The target is a DUF982 domain-containing protein from Pseudomonadota.

Target sequence: MIEIIWGKPLSFVMSPEGDVQQFSTIEQVKYWLLKRWPIADEARLTALKQVEAAMDCLVPVGVARRAFTAAARSAGFVPEDLVGYTARRAVEQPVGCA

Starting nanobody, numbered sequentially along the chain: QVQLVETGGGLVQPGGSLRLSCTASGFTSSDDVDNWVRQAPGKGLEWLSRINYDGDNIKYADSVKGRFTISRDNAKNTLYLQMNSLQPDDTAVYFCAREHPDDSLDGDWQISWGQGTQVTVSS

Backbone model:
């Protein structure tokens, strides 16, 4: 049995009231896209396709993660990182790749 | 390192317009997703708008829909926010934020933040 490692949990603000949902596994992500998604658009369908492809080891998980993030934004969800500026501000680190 | 610099802030009268710019220096990928976020005095962060690299997937918060327009110019590596019909409660520091893919093996992504530009709407 091969488990697909989702990586760092993704958290989104799901409503104007500030409700946060954390997505910690690829199975949870697939479940939400299938059963709990608030809209039906092409971004949702693309995310489902990439999540299923990642579960079948056809694409890297990062591809599925980016497609899921795009679907979440199309549905009006905002990454918690963008709302938690004061609490989550960190030193930018792309230069430290020596 | 990647740097984002906001410009175009200032003082404007109610009902006025202002155009913010965010210019990136450093590496840019076609997978980048850009955002505008603001923080009013004494308040938390409020997400405003999002645009993908190709410019064909755009979203707005309800509070600014119809008044603000996000756009980007990939040749100049610059993100814009056109703000119309400004009201005093639009007074805030405006930040651009870029989501970009992490080049690491785990496929994560990171966020780059600008330092912000002040917009003040007052008579």
């Amino acid at each position: 049995m091969i488990e697909i490692i989702w990586g760092k949990p993704l958290s989104f603000v799901m409503s104007p009231e500030g409700d946060v949902q954390q997505f910690s596994t690829i199975e949870q992500v697939k479940y939400w896209l299938l059963k709990r998604w608030p809209i039906a658009d092409e971004a949702r369908l693309t995310a489902l396709k990439q999540v299923e492809a990642a579960m079948d080891c056809l694409v890297p998980v990062g591809v599925a993660r980016r497609a899921f993030t795009a679907a979440a934004r199309s549905a009006g969800f905002v990454p918690e990182d963008l709302v938690g500026y004061t609490a989550r501000r960190a030193v930018e680190q792309p230069v430290g790749c020596a | 390192q990647v740097q984002l610099v906001e410009t175009g802030g200032g003082l404007v009268q109610p009902g006025g317009s202002l155009r913010l710019s965010c210019t990136a220096s450093g590496f840019t990928s076609s997978d980048d997703v850009d955002n505008w976020v603001r923080q009013a005095p004494g308040k938390g962060l409020e997400w405003l708008s999002r645009i993908n690299y190709d410019g064909d997937n755009i979203k707005y918060a309800d509070s600014v829909k119809g008044r603000f327009t996000i756009s980007r110019d990939n040749a100049k590596n610059t993100l814009y926010l056109q703000m119309n019909s400004l009201q005093p409660d639009d007074t805030a520091v405006y930040f651009c934020a870029r989501e970009h893919p992490d080049d690491s093996l785990d496929g994560d992504w990171q966020i780059s933040w600008g330092q912000g530009t002040q917009v003040t709407v007052s008579s």

All structures here are computed models, and every binding outcome is a prediction drawn from them, not a measurement.

Trial 1 makes E99W in the binder's CDR3, replacing a glutamate that forms a salt bridge with target R73 and rests against target P79. Predicted engagement of the target wanes. The variant cannot be placed reliably, so there are no new contacts to inspect. Losing the salt bridge may be the cost in this background, and the starting design remains the incumbent.

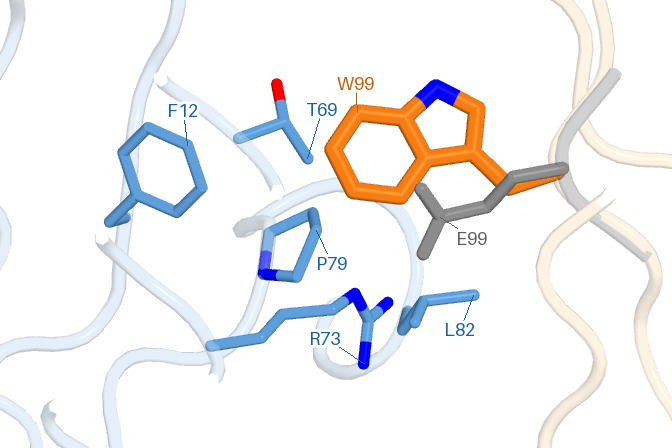
E99W overlaid on the earlier pose, with the old side chain gray, the new one orange, and target F12, T69, R73, P79 and L82 blue. The close-ups each come from a single predicted structure, whose polar contacts are dashed; the text counts only contacts that most of the models share.

Trial 2 combines D31Y in CDR1 with R50E in CDR2. Binder D31 has no consistent contact, while binder R50 sits near another positive charge, target R73. The variant is predicted to be a worse binder than the incumbent. Reversing a repulsive charge sounds helpful, but no dependable complex emerges, and either mutation could be responsible.

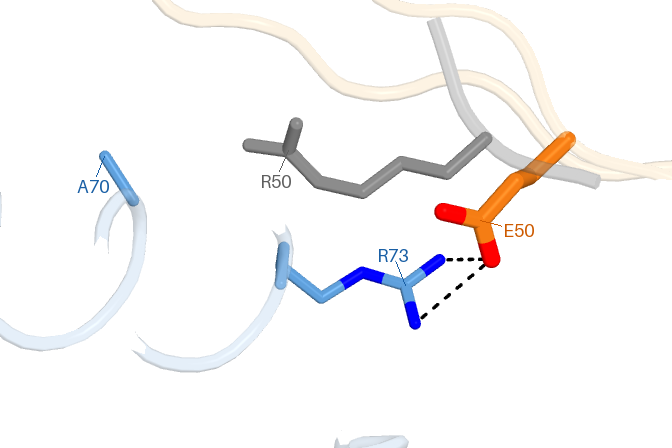
R50E beside target A70 and R73.

Trial 3 pairs E99W with W109L, both in CDR3. Binder E99 contacts target R73 and P79, and binder W109 lies against target L10 and P79. The modeled complex suggests that the pair tightens binding, and it becomes the incumbent.

W99 now covers target F12, A72, R73 and P79, while L109 touches target L10, F12 and P79. Binder S30 and D31 gain backbone hydrogen bonds to target R73, and binder R50 bonds to that arginine's backbone. Since E99W alone fares worse, the smaller leucine may make room for the new tryptophan on this hydrophobic patch. W109L is not tested alone, so that remains an inference.

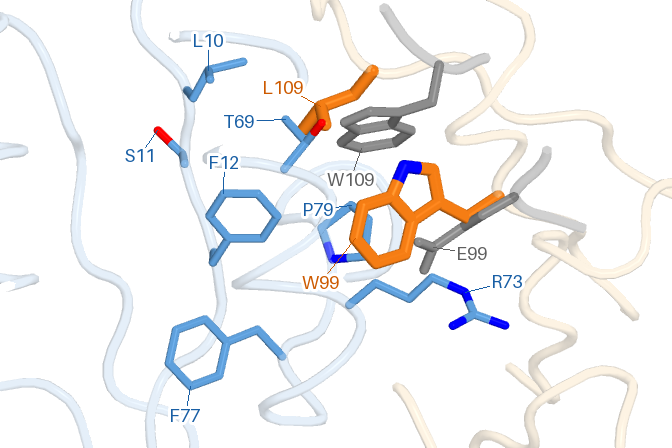
W109L and E99W, with the two binders overlaid, among target L10, F12, R73 and P79.

Trial 4 introduces N52D and N57D in CDR2. Binder N52 only grazes target R73, whereas binder N57 hydrogen-bonds to the backbone of target R73 and S74. Here the mutations lower predicted binding and are dropped. Both aspartates make only marginal contact, and binder W99 loses touch with target A72. Asparagine can donate hydrogen bonds to backbone carbonyls and aspartate cannot, which may explain the loss.

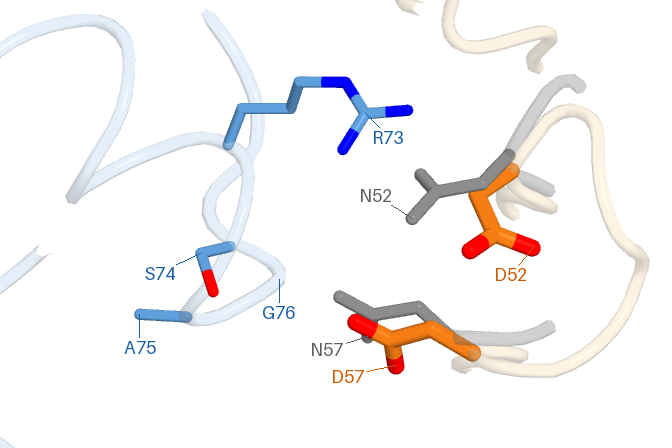
N57D and N52D near target R73, S74, A75 and G76.

Trial 5 makes I111L in CDR3, where the isoleucine nestles against target P79, D81 and L82. With this mutation, predicted binding is much poorer, so I111 stays. The model finds no convincing arrangement for the complex. The two side chains are the same size but branch differently, which suggests that shape matters at this spot.

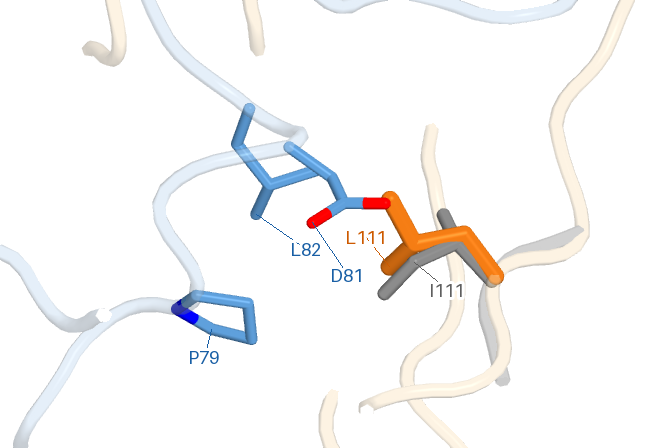
I111L overlaid on the earlier pose, with target P79, D81 and L82.

Trial 6 combines D31E in CDR1 with S104T in CDR3. The old residues make backbone hydrogen bonds to target R73 and R66, respectively. Per the model, the pair probably boosts affinity, and both mutations carry forward. Those bonds survive, and E31 adds a salt bridge with target R73. Glutamate's extra reach is a plausible reason, although this trial cannot separate the two changes.

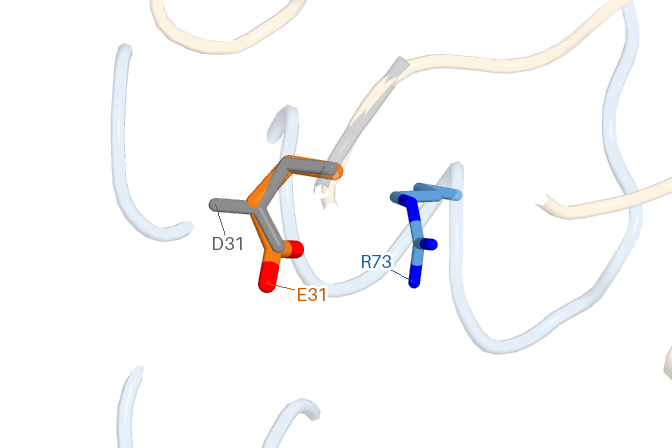
D31E next to target R73.

Trial 7 makes E31W and D102E. Binder E31 holds target R73 by its salt bridge and backbone bond, while D102 in CDR3 just brushes target R66. Modeled engagement falls sharply, and the incumbent stands. No trustworthy structure results. Tryptophan cannot keep the salt bridge, but the change at binder position 102 may also contribute.

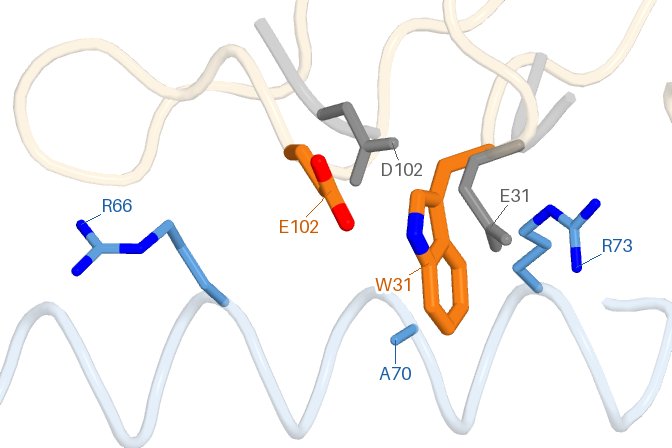
E31W and D102E with target R66, A70 and R73.

Trial 8 makes E31D alone, shortening the side chain that pairs with target R73 while retaining binder T104. The variant is predicted to bind less well than the incumbent, so E31 stays. D31 still shows the backbone bond and a salt bridge, and even rests against the arginine, so the contacts do not explain the drop. The comparison does isolate a preference for glutamate, perhaps because it meets the arginine with better geometry.

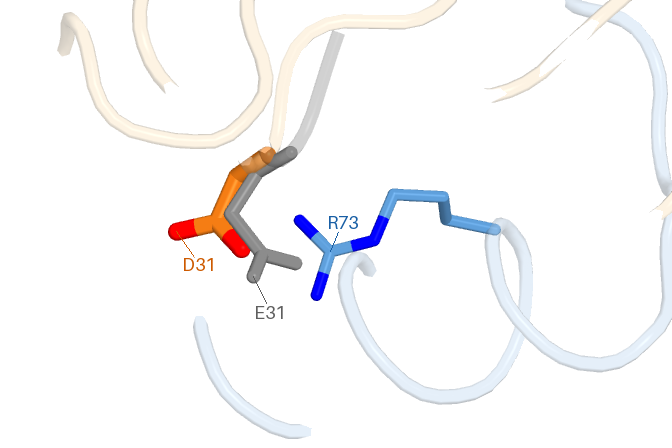
E31D alongside target R73.

Trial 9 changes two CDR3 residues with W99F and T104Y. In the incumbent, W99 lies against target F12, T69, A72, R73 and P79, and T104 makes a backbone hydrogen bond to target R66. The modeling suggests that these mutations greatly loosen binding, and neither is kept. The variant has no well-defined placement. Phenylalanine may underfill the tryptophan's site, or tyrosine may be too bulky for its place in the loop.

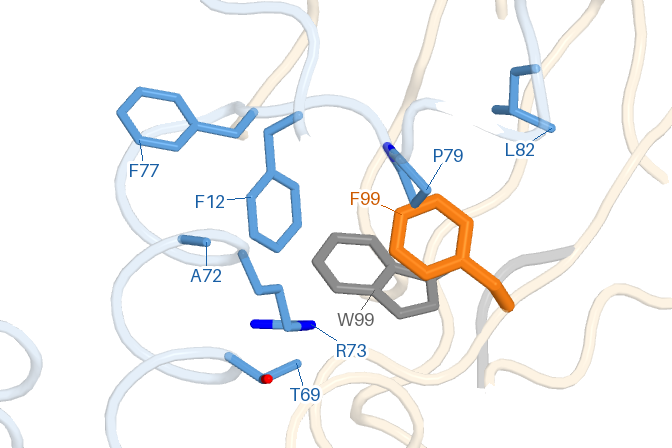
W99F overlaid on the earlier pose, amid target residues including F12, T69, A72, R73 and P79.

Trial 10 makes Y53D in CDR2, where the tyrosine only skims target R73. Here the mutation lowers computed binding and is discarded. Yet D53 forms a salt bridge with target R73, and binder E31 gains packing against the same residue. These contacts do not account for the result. Possibly an arginine already paired with E31 offers too little to repay desolvating another acid.

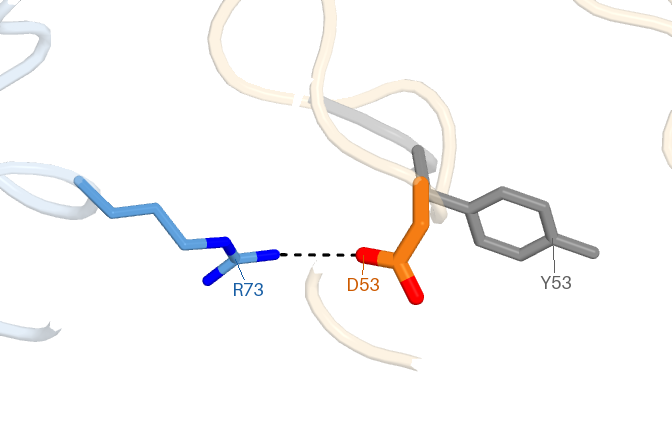
Y53D close to target R73.

Trial 11 combines E31D with N57T. Binder E31 pairs with target R73, and binder N57 bonds to the backbone of target R73 and S74. If both are made, binding is expected to be far poorer, so the incumbent holds. The complex is too uncertain to read. E31D alone costs less, which suggests that threonine adds a penalty, perhaps by failing to reach the target backbone.

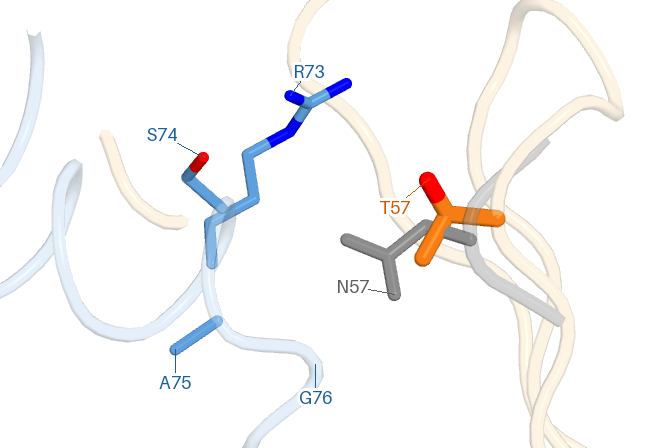
N57T overlaid on the earlier pose, with target R73, S74, A75 and G76.

Trial 12 makes E31Y and G107K, replacing the acid that pairs with target R73 and a CDR3 glycine whose backbone bonds to target T69. Per the model, affinity probably drops a great deal, and both are rejected. No reliable binding mode appears. The tyrosine removes a favorable charge, while the lysine may crowd the loop and adds positive charge near the target's arginines.

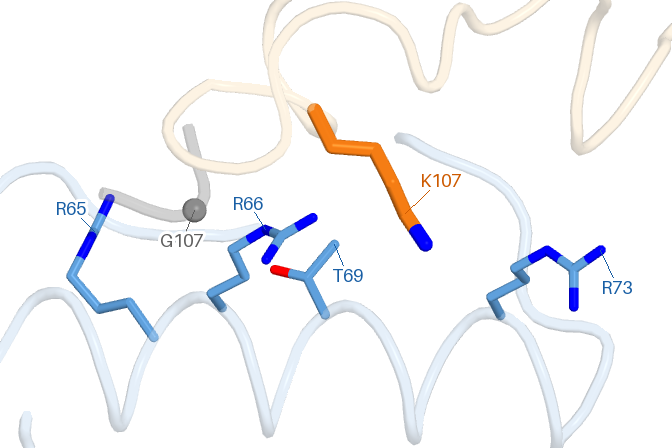
G107K overlaid on the earlier pose, with target R65, R66, T69 and R73.

Trial 13 makes W99Y alone, at the residue spanning target F12, T69, A72, R73 and P79. Predicted engagement wanes dramatically, and W99 stays. The variant cannot be positioned with confidence, but the loss belongs to a single mutation. An aromatic ring is apparently not enough, and the site likely needs the broader surface of the indole.

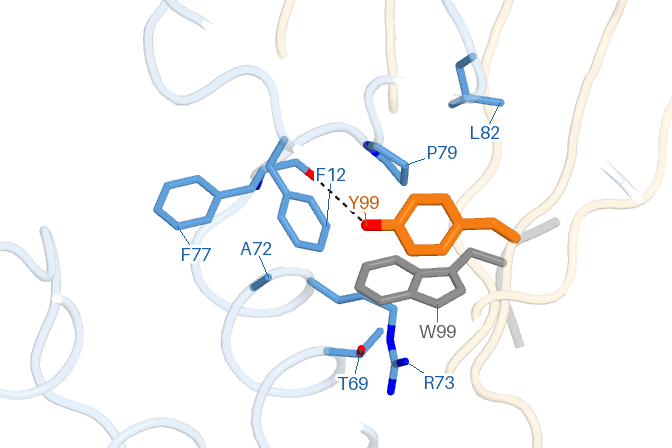
W99Y among target residues including F12, T69, A72, R73 and P79.

Trial 14 makes S30I in CDR1, where the serine has a backbone hydrogen bond to target R73. The variant is predicted to be a better binder than the incumbent and replaces it. I30 has no persistent target contact. Binder R50 also loses its contact with target V78, and binder T104 its bond to target R66. The contacts therefore do not explain the gain, though an effect on loop conformation is possible.

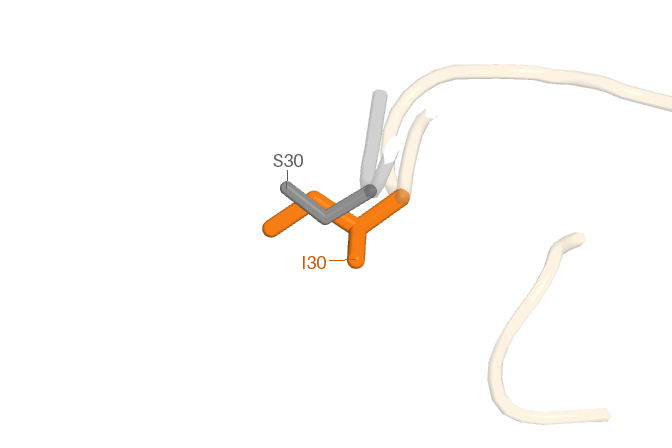
S30I, with no target residue near enough to draw.

Trial 15 makes H100S in CDR3, at another residue with a backbone hydrogen bond to target R73. The modeled complex suggests tighter binding, and the mutation carries forward. S100 makes only glancing contact with that arginine, so again no new interaction explains the result. A smaller side chain might help the loop settle around its neighbors W99 and P101.

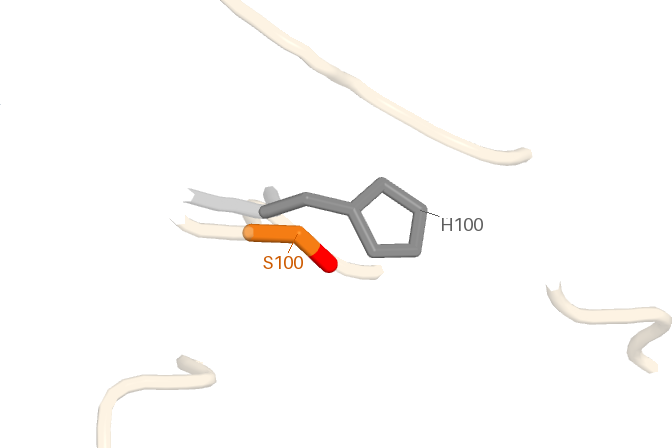
H100S, with no target residue within drawing range.

Trial 16 combines W99E and L105D in CDR3. Binder W99 covers target F12, A72, R73 and P79, while binder L105 lightly touches target G62 and R66. Here the mutations lower predicted binding severely, and neither is kept.

E99 and D105 form salt bridges with target R73 and R66, respectively, and E99 also touches target P79 and L82. However, it does not reach target F12 or A72. Binder E31 loses its salt bridge, framework L45 loses contact with target L82, and binder R50 again sits near the like charge of target R73. The likely lesson is that the new ion pairs cannot repay the lost packing, although the two mutations are not separated.

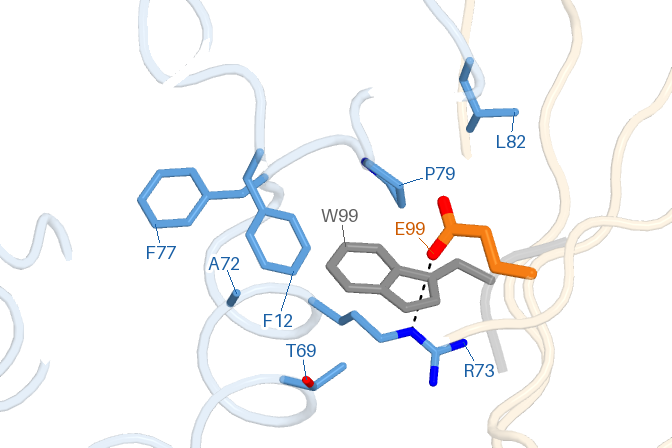
W99E with target residues including F12, A72, R73, P79 and L82.

Trial 17 makes P101R in CDR3, where the proline leans on target R73. If this mutation is made, binding is expected to be much poorer, so P101 stays. The model yields no credible complex. Arginine would put positive charge beside target R73 and remove proline's restraint on the loop, and either could hurt.

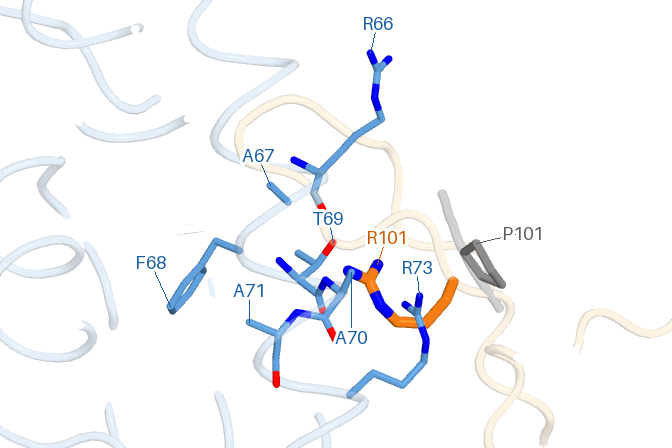
P101R overlaid on the earlier pose, with target R66 through A71 and R73.

Trial 18 pairs V33A in CDR1 with R50Y in CDR2. Binder V33 presses against target R73, while binder R50 bonds to the backbone of target R73 and F77 and touches target G76. Per the model, the pair probably lowers affinity by a wide margin and is dropped. No clear pose emerges. Alanine offers less packing surface, and tyrosine is unlikely to reproduce arginine's hydrogen bonds, but their shares of the loss are unknown.

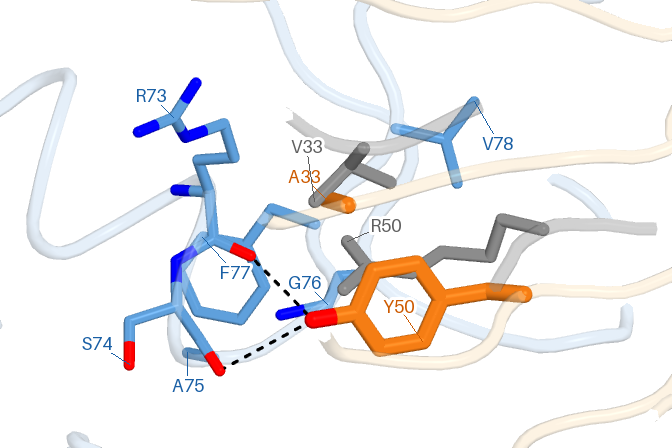
R50Y and V33A beside target R73 through V78.

The best design overall comes from trial 15 and carries S30I, D31E, E99W, H100S, S104T and W109L. It is predicted to bind far better than the starting nanobody, with a confidently modeled interface.

Final sequence: QVQLVETGGGLVQPGGSLRLSCTASGFTSIEDVDNWVRQAPGKGLEWLSRINYDGDNIKYADSVKGRFTISRDNAKNTLYLQMNSLQPDDTAVYFCARWSPDDTLDGDLQISWGQGTQVTVSS

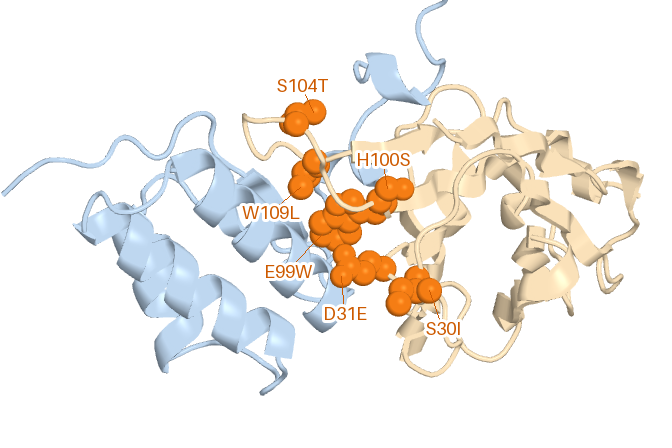
The whole final complex, with the target pale blue, the binder pale orange, and side chains that differ from the start as orange spheres.

The predictions favor a binder that fits the target's hydrophobic surface closely. That means tryptophan at binder position 99 together with leucine at 109, covering target L10, F12, A72 and P79. It also means isoleucine at binder position 111, against target P79, D81 and L82. Binder N35 and framework L45, W47 and W113 surround target L82 as well, though no trial tests them.

Target R73 is the other focus. The favored binder pairs it with glutamate at 31, flanks it with V33 and P101, and hydrogen-bonds to its backbone through R50. Asparagine at binder position 57 also seems worth keeping. Nearby, binder D108 forms a salt bridge with target R65, and binder D106 and T104 make backbone bonds to target R65 and R66 in the final model. Isoleucine at binder position 30 and serine at 100 are favored despite little direct contact.

The predictions argue against smaller aromatics at binder position 99, leucine at 111, aspartate at 31 and arginine at 101. They also discourage adding acids simply because the target displays arginines, since variants with aspartate at binder position 53 or 105 gain salt bridges and are still predicted to bind worse.